The target was a transposase IS110-like N-terminal domain-containing protein from Gammaproteobacteria.

Target sequence: MNKHSMIFIGLDTHKEFHEVAYCEEQRGASPVHYGRVSSSKVSVKKLLRQFESKYPSATLHVVYEAGPCGYWIYRLITSLGHCCYVVAPSLIPKKPGERIKTDRRDALKLVKLLKSEDLTPIYVPEPEERRKTPREERHPL

Starting minibinder sequence: NLEEELKRLYVEIWRVNDDASEAYEEMMETGEGSIEEIRAYFRRKKRRIRRIYRELMRLARGDPAKEAQVIAVFEALMNRLAYMVRELERARQ

This is the structural model for those sequences.
Amino acid sequence: MNKHSMIFIGLDTHKEFHEVAYCEEQRGASPVHYGRVSSSKVSVKKLLRQFESKYPSATLHVVYEAGPCGYWIYRLITSLGHCCYVVAPSLIPKKPGERIKTDRRDALKLVKLLKSEDLTPIYVPEPEERRKTPREERHPL
Amino acid sequence: NLEEELKRLYVEIWRVNDDASEAYEEMMETGEGSIEEIRAYFRRKKRRIRRIYRELMRLARGDPAKEAQVIAVFEALMNRLAYMVRELERARQ
């Protein structure tokens, strides 16, 4: 029996690796640093499979800041049936007193902001392989 | 209607980026394309993105939230294209 319907995952993306943090859905759960993964498609897919195995009924909600990795991560995650959010650096809230900008801290910040709904994702259309609302656009009258 | 037009333009501007990303990966893998050819290719893609951006802004005018979203997408895509050009130029040296 599953205890989670959503898991929040933050990626602090770099050319060769990503720092990963996550947070469980429960109110009061704190973000946790997960670790570092290489930036390859294989490594990211493996990461998602690990979370799917640990949380088999949960939908993964993944966020990352727009940057050098491009948008293939978004395409991959959505093609696997999970949610992904890309945020522009200029739209990420900044709070007075936030002084540490390590890769670990950035991923934790993104997870926290995603869970609290304090992020404004940029619009990225759904991948070609996924249906949005296949039938509602038809009007027989 | 306005929302359908915005969505169509967003799909188009992102498709330009997706096409450029595929070309980028191919050029990085194969080594094909002189610096001149790379610059010309990405200049065309930037020009297309700017054209679509102007249409998006025309539709978003007067709605600060929509305007901010259009600007953020434009900045993200232009920065991505600039990154790809830099990496290709480095690879050709």

All structures and binding outcomes described here were computed, and none rests on an experimental measurement.

## Mutant 1: Lys7→Arg

Per the model, Lys7→Arg probably left recognition of the target intact. In the binder's first helix, lysine had only grazed the target's Tyr123, and arginine, with the same positive charge, did likewise. A distant salt bridge appeared between binder Glu26 and target Arg135 without evident benefit. The starting sequence remained the best design so far.

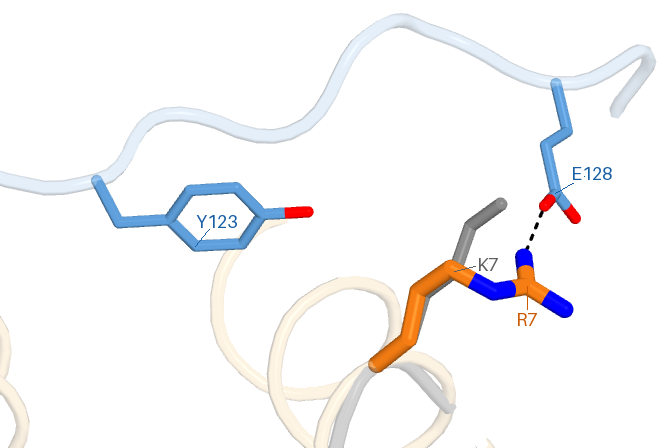
Lys7→Arg beside target Tyr123 and Glu128, with the old side chain in gray, the new one in orange and target residues in blue. These views use one predicted model apiece and draw its polar contacts as dashes; some don't hold up in repeat predictions, and the text doesn't count them.

## Mutant 2: Lys7→Asp and Glu87→Asn

The binder was altered by Lys7→Asp and Glu87→Asn, and its predicted grip was greatly loosened. The mutant could not be placed reliably on the target. One edit reversed a charge near target Tyr123, while the other removed the third-helix carboxylate that had paired with target Lys15. Either could have been responsible, and both were discarded.

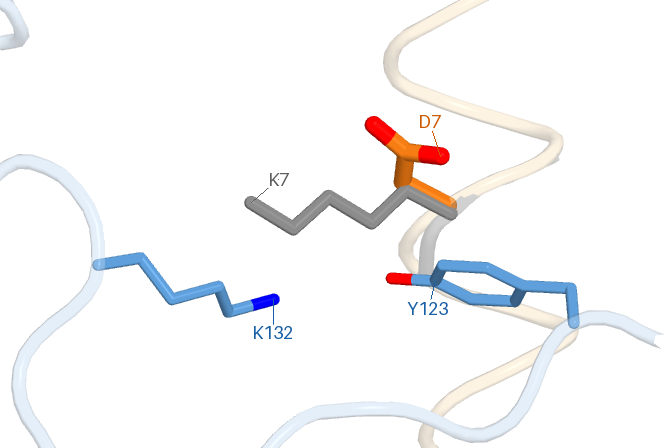
Lys7→Asp, shown with target Tyr123 and Lys132.

## Mutant 3: Glu26→Tyr

Carrying Glu26→Tyr, the binder was expected to attach about as firmly as before. The glutamate, late in the first helix, had no lasting partner, whereas tyrosine lay against His139 near the target's C terminus. Elsewhere, binder Gln69 gained contact with target Tyr123, and binder Arg80 lost contact with target Tyr71. Touching a possibly mobile tail seemed to be worth little, and the edit was not retained.

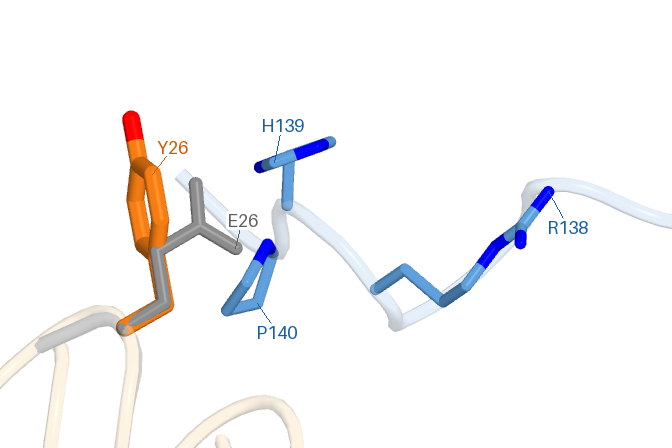
Glu26→Tyr, shown with target Arg138, His139 and Pro140.

## Mutant 4: Asp18→Glu

Judged against the best design so far, Asp18→Glu conferred no appreciable change in predicted binding. Both acids formed a salt bridge from the first helix to target Arg75, suggesting that this pairing could accommodate an extra methylene group. New contacts with the target's tail again brought no net gain, and aspartate was kept.

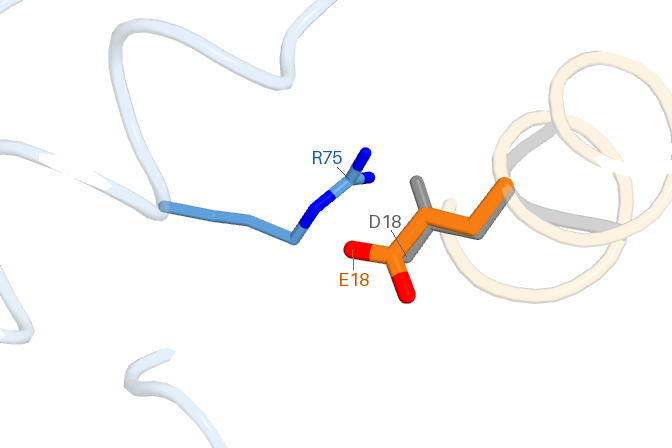
Asp18→Glu, shown with target Arg75.

## Mutant 5: Asn79→Ala and Arg80→Gln

Per the model, Asn79→Ala with Arg80→Gln probably enhanced recognition of the target. Both positions lay in the third helix, and neither residue at 79 engaged the target. Gln80 preserved arginine's contacts with target Gly70 and Tyr71 but gave up its hydrogen bond to the backbone of target Pro68. Binder Asp18 also came to rest against target Arg130.

Alanine may have stabilized the helix, or a neutral glutamine may have suited a surface bearing several basic residues; the two effects were not separated. This mutant became the best design so far.

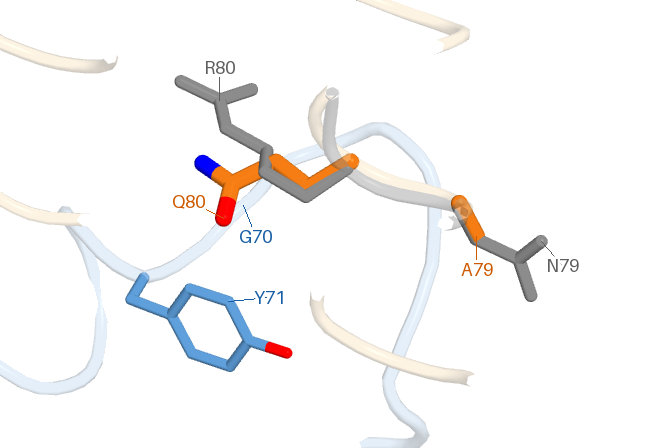
Arg80→Gln and Asn79→Ala, shown with target Gly70 and Tyr71.

## Mutant 6: Trp14→Met and Gln69→Trp

With Trp14→Met and Gln69→Trp, the binder's modelled grip was severely loosened, and no dependable complex emerged. Trp14, in the first helix, had nestled among target Tyr71, Ile122, Val124, Pro125 and Arg130 while hydrogen-bonding to the backbone of Tyr123. From the third helix, Gln69 had bonded to the backbones of target Pro121 and Tyr123.

Methionine lacks the indole's broad face and NH donor, and tryptophan cannot reproduce an amide's paired donor and acceptor. Either loss might have sufficed, and neither edit was kept.

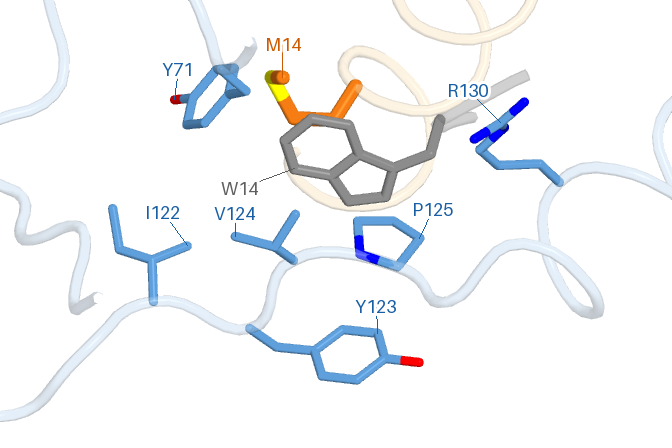
Trp14→Met, shown with target Tyr71, Ile122, Tyr123, Val124, Pro125 and Arg130.

## Mutant 7: Ala72→Ile

Carrying Ala72→Ile, the binder was predicted to attach less firmly. This third-helix alanine had touched target Leu91, and isoleucine reached target Ala88 and Ile122 as well. However, binder Gln69, one turn away, lost its hydrogen bond to the backbone of target Tyr123. The added bulk plausibly disturbed a close fit, costing more than the extra nonpolar contact returned. Alanine stayed.

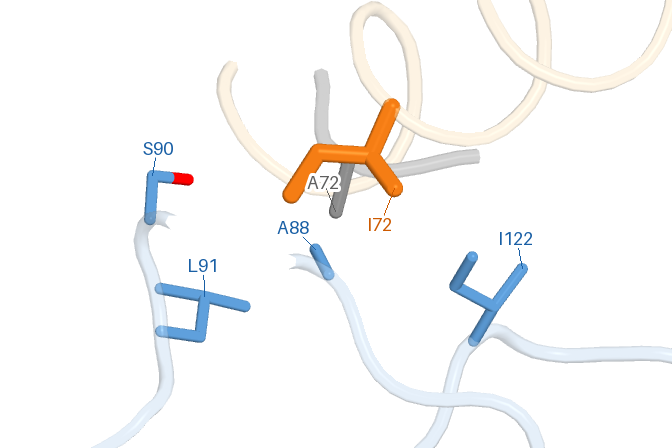
Ala72→Ile, shown with target Ala88, Ser90, Leu91 and Ile122.

## Mutant 8: Asn17→Met

Relative to the best design so far, Asn17→Met conferred improved binding in the model. Asparagine, one turn along from binder Trp14, had only brushed target Tyr71, whereas methionine settled against it. A flexible, sulfur-containing chain suits an aromatic ring, which probably explained the gain. Hydrogen bonds also formed from binder Asp18 to target Tyr71 and from binder Gln80 to the backbone of target Gly67. The edit was carried forward.

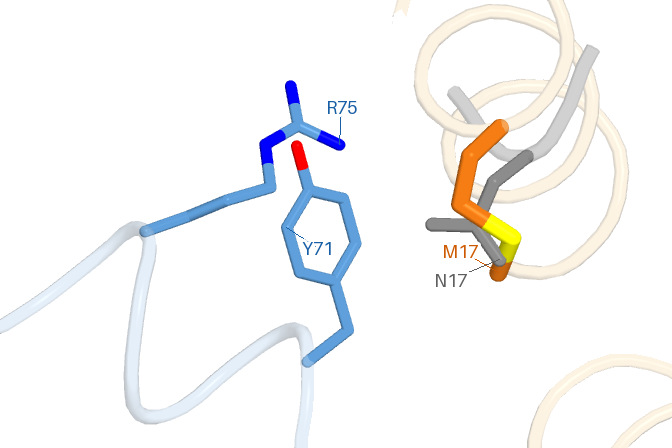
Asn17→Met, shown with target Tyr71 and Arg75.

## Mutant 9: Val11→Gly

Per the model, Val11→Gly probably impaired recognition of the target severely. Valine had rested against target Pro125 and Glu129, which glycine could not reach. One turn along the first helix, binder Arg15 lost its contacts with target Arg130 and Lys132, including a hydrogen bond to the Arg130 backbone. Glycine likely both left a gap and made the helix less stable, and the edit was dropped.

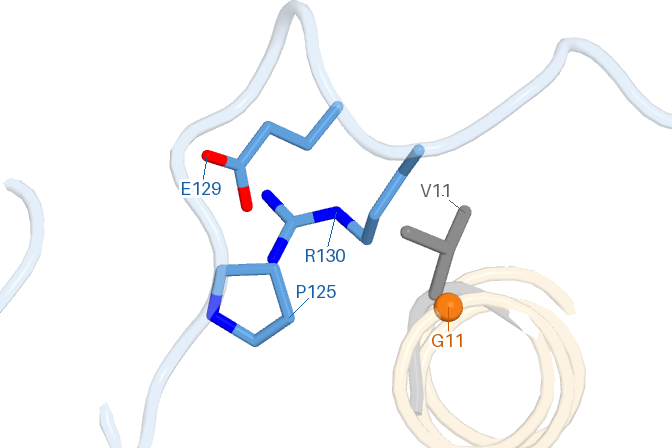
Val11→Gly, shown with target Pro125, Glu129 and Arg130.

## Mutant 10: Trp14→Phe

The binder was altered by Trp14→Phe, and its computed grip was greatly loosened. Phenylalanine still met target Tyr71, Val124 and Pro125 but lost Ile122, Arg130 and Tyr123, including the backbone hydrogen bond to the last. The binder shifted on the target, and its Arg15 and Asp18 lost hydrogen bonds too. An aromatic ring alone appeared insufficient at a site that used both the size of the indole and its NH. Tryptophan was retained.

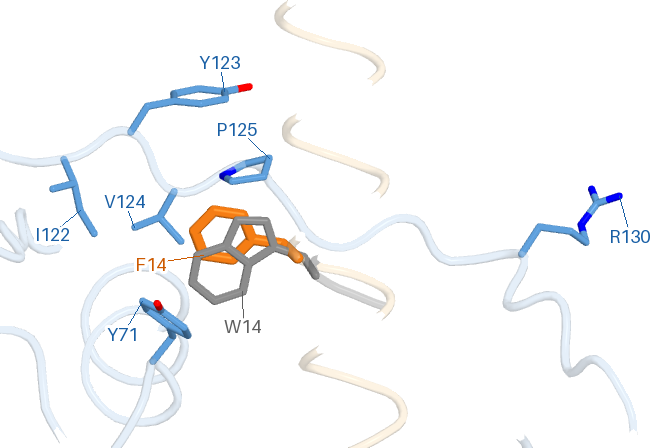
Trp14→Phe, shown with target Tyr71, Ile122, Tyr123, Val124, Pro125 and Arg130.

## Mutant 11: Ser21→Tyr and Gln69→Phe

Carrying Ser21→Tyr and Gln69→Phe, the binder was expected to attach far less firmly, and its placement became uncertain. Ser21, in the first helix, had made only glancing contact with target Tyr71 and Arg75, and a rigid ring may have crowded that space. Phenylalanine at 69 could not supply glutamine's hydrogen bonds to the target backbone. The damage could not be assigned to either edit alone, and both were set aside.

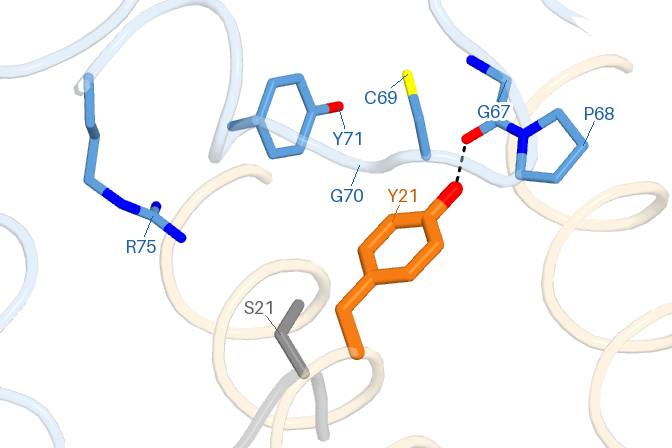
Ser21→Tyr, shown with target Gly67, Pro68, Cys69, Gly70, Tyr71 and Arg75.

## Mutant 12: Glu87→Val

Compared with the best design so far, Glu87→Val conferred sharply diminished predicted binding. The glutamate had only skimmed target Lys15 in that design, and valine found no partner. Binder Gln80 also lost its hydrogen bond to the backbone of target Gly67, and new contacts elsewhere did not compensate. These changes did not fully explain so large an effect, although losing a negative charge near the lysine may have contributed. Glutamate was kept.

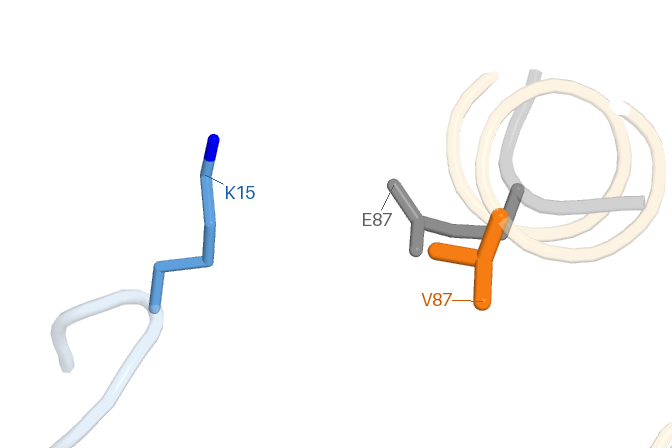
Glu87→Val, shown with target Lys15.

## Mutant 13: Ser21→Leu

Per the model, Ser21→Leu probably enhanced recognition of the target. Where serine had scarcely reached the target's helix, leucine fitted against its Tyr71, Trp72 and Arg75. Two aromatic rings and the aliphatic stem of an arginine make a natural seat for leucine, which presumably extended the nonpolar patch formed by binder Trp14 and Met17. Binder Asp19 also gained a salt bridge to target Lys132. This mutant became the best design so far.

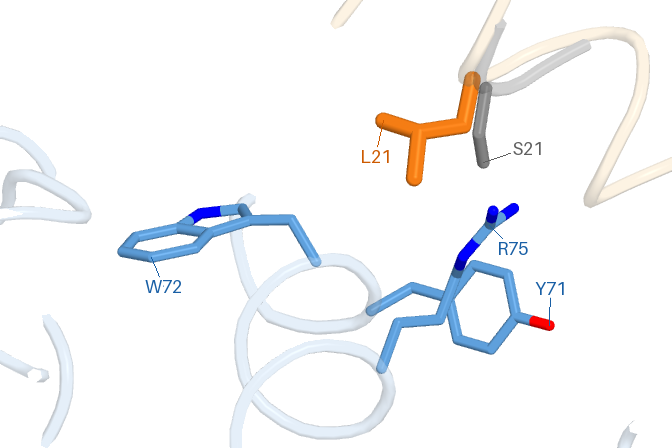
Ser21→Leu, shown with target Tyr71, Trp72 and Arg75.

## Mutant 14: Gln69→Lys

With Gln69→Lys, the binder's predicted grip was severely loosened. Glutamine had lain against target Ile122 and bonded to the backbone on either side, at Pro121 and Tyr123. Lysine did neither and merely brushed target Thr120. An amide can both donate and accept hydrogen bonds along an exposed backbone, whereas lysine can only donate. Loss of this pairing could also have contributed in mutants 6 and 11. Glutamine stayed.

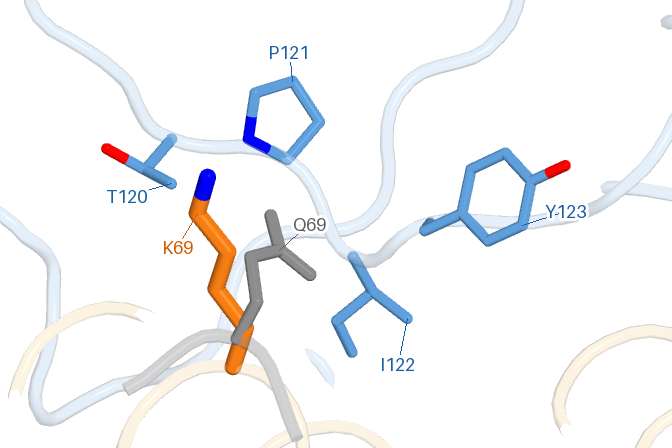
Gln69→Lys, shown with target Thr120, Pro121, Ile122 and Tyr123.

## Mutant 15: Glu32→Arg

Carrying Glu32→Arg, the binder was predicted to attach with about equal firmness. The position lay in the loop after the first helix, and neither side chain made lasting contact with the target. The charge reversal was apparently too far from the interface to matter, and it was not adopted.

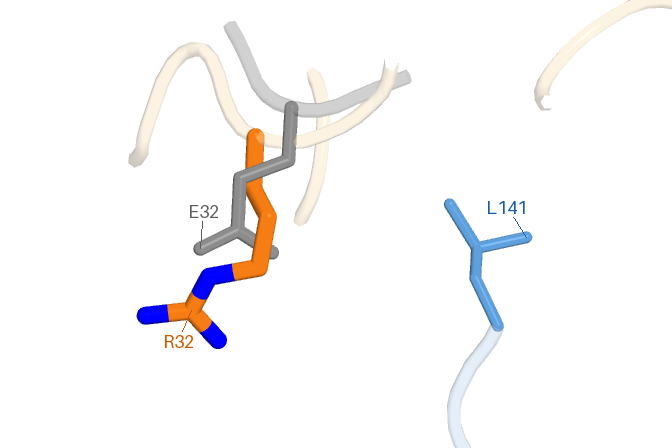
Glu32→Arg, shown with target Leu141.

## Mutant 16: Glu32→Leu

Judged against the best design so far, Glu32→Leu conferred essentially no change in computed binding. Like glutamate, leucine in this loop found no stable partner on the target. The position thus seemed indifferent to acidic, basic or nonpolar character, and glutamate remained.

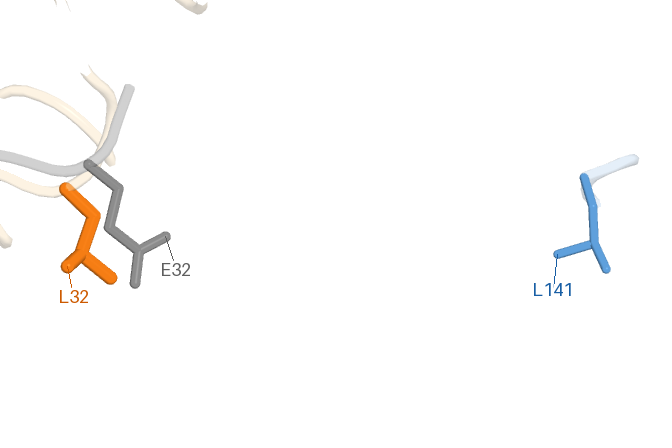
Glu32→Leu, shown with target Leu141.

## Mutant 17: Gln80→Thr and Arg90→Glu

Per the model, Gln80→Thr with Arg90→Glu probably impaired recognition of the target. Near the end of the third helix, Glu90 turned a like-charge encounter with target Lys15 into a salt bridge. However, Gln80 had touched target Pro68 and Tyr71 and bonded to the Tyr71 backbone, whereas the shorter threonine reached only Gly70. Binder Glu22 also lost its salt bridge to target Arg75.

The loss at 80 may have outweighed the better charge pairing, but neither edit was tested alone. Both were discarded.

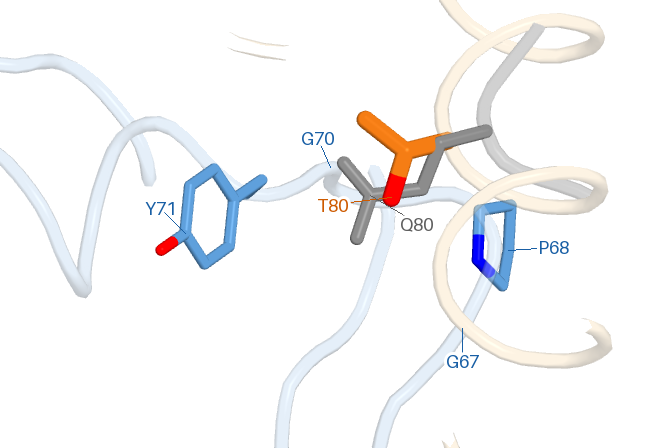
Gln80→Thr, shown with target Gly67, Pro68, Gly70 and Tyr71.

## Mutant 18: Glu26→Tyr and Ala76→Val

The binder was altered by Glu26→Tyr and Ala76→Val, and its predicted grip was tightened. In the third helix, valine fitted against target Ala66 and Ile122, which alanine had hardly reached, and binder Gln69 regained its packing against target Tyr123. Position 26 had no lasting partner before or after. Because Glu26→Tyr had been neutral in mutant 3, filling a small nonpolar gap with valine was the likelier cause, although that edit was never tested alone. Both edits were retained.

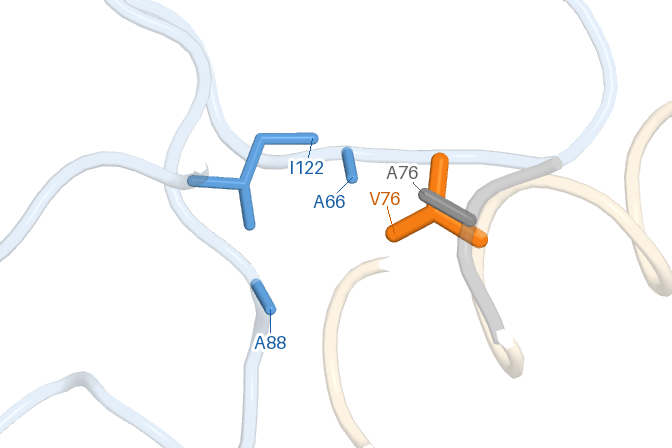
Ala76→Val, shown with target Ala66, Ala88 and Ile122.

## The final design

Mutant 18 was the best design overall, combining Asn17→Met, Ser21→Leu, Glu26→Tyr, Ala76→Val, Asn79→Ala and Arg80→Gln. It was predicted to bind far better than the starting design, with a confidently modelled interface.

Final sequence: NLEEELKRLYVEIWRVMDDALEAYEYMMETGEGSIEEIRAYFRRKKRRIRRIYRELMRLARGDPAKEAQVIAVFEVLMAQLAYMVRELERARQ

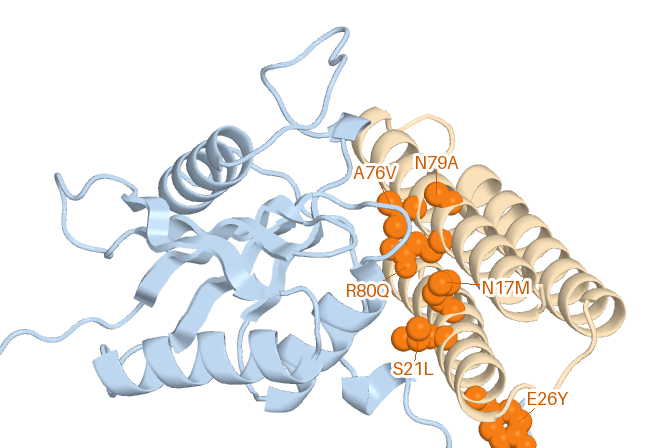
The final complex, with the target in pale blue, the binder in pale orange and side chains that differ from the start as orange spheres.

## What the target wants from a binder

The predictions favored a binder whose first and third helices covered the target's Tyr71 and its Pro121–Pro125 stretch. Binder Trp14 and Gln69 anchored this arrangement, combining close packing with hydrogen bonds to the target backbone. Around them, the model preferred nonpolar side chains sized to their spaces: valine at 11 against target Pro125, methionine at 17 and leucine at 21 against target Tyr71, a small alanine at 72, and probably valine at 76 against target Ile122.

Among the binder's polar positions, the predictions favored glutamine at 80, long enough to reach the target backbone at Gly67 and Tyr71. They also favored acids facing the target's basic residues: aspartate or glutamate at 18 near Arg75, and glutamate at 87 near Lys15.

The results argued against replacing either anchor, putting glycine at 11, adding bulk at 72 or removing the acid at 87. Edits at binder position 32, and added contacts with the target's tail, offered little predicted benefit.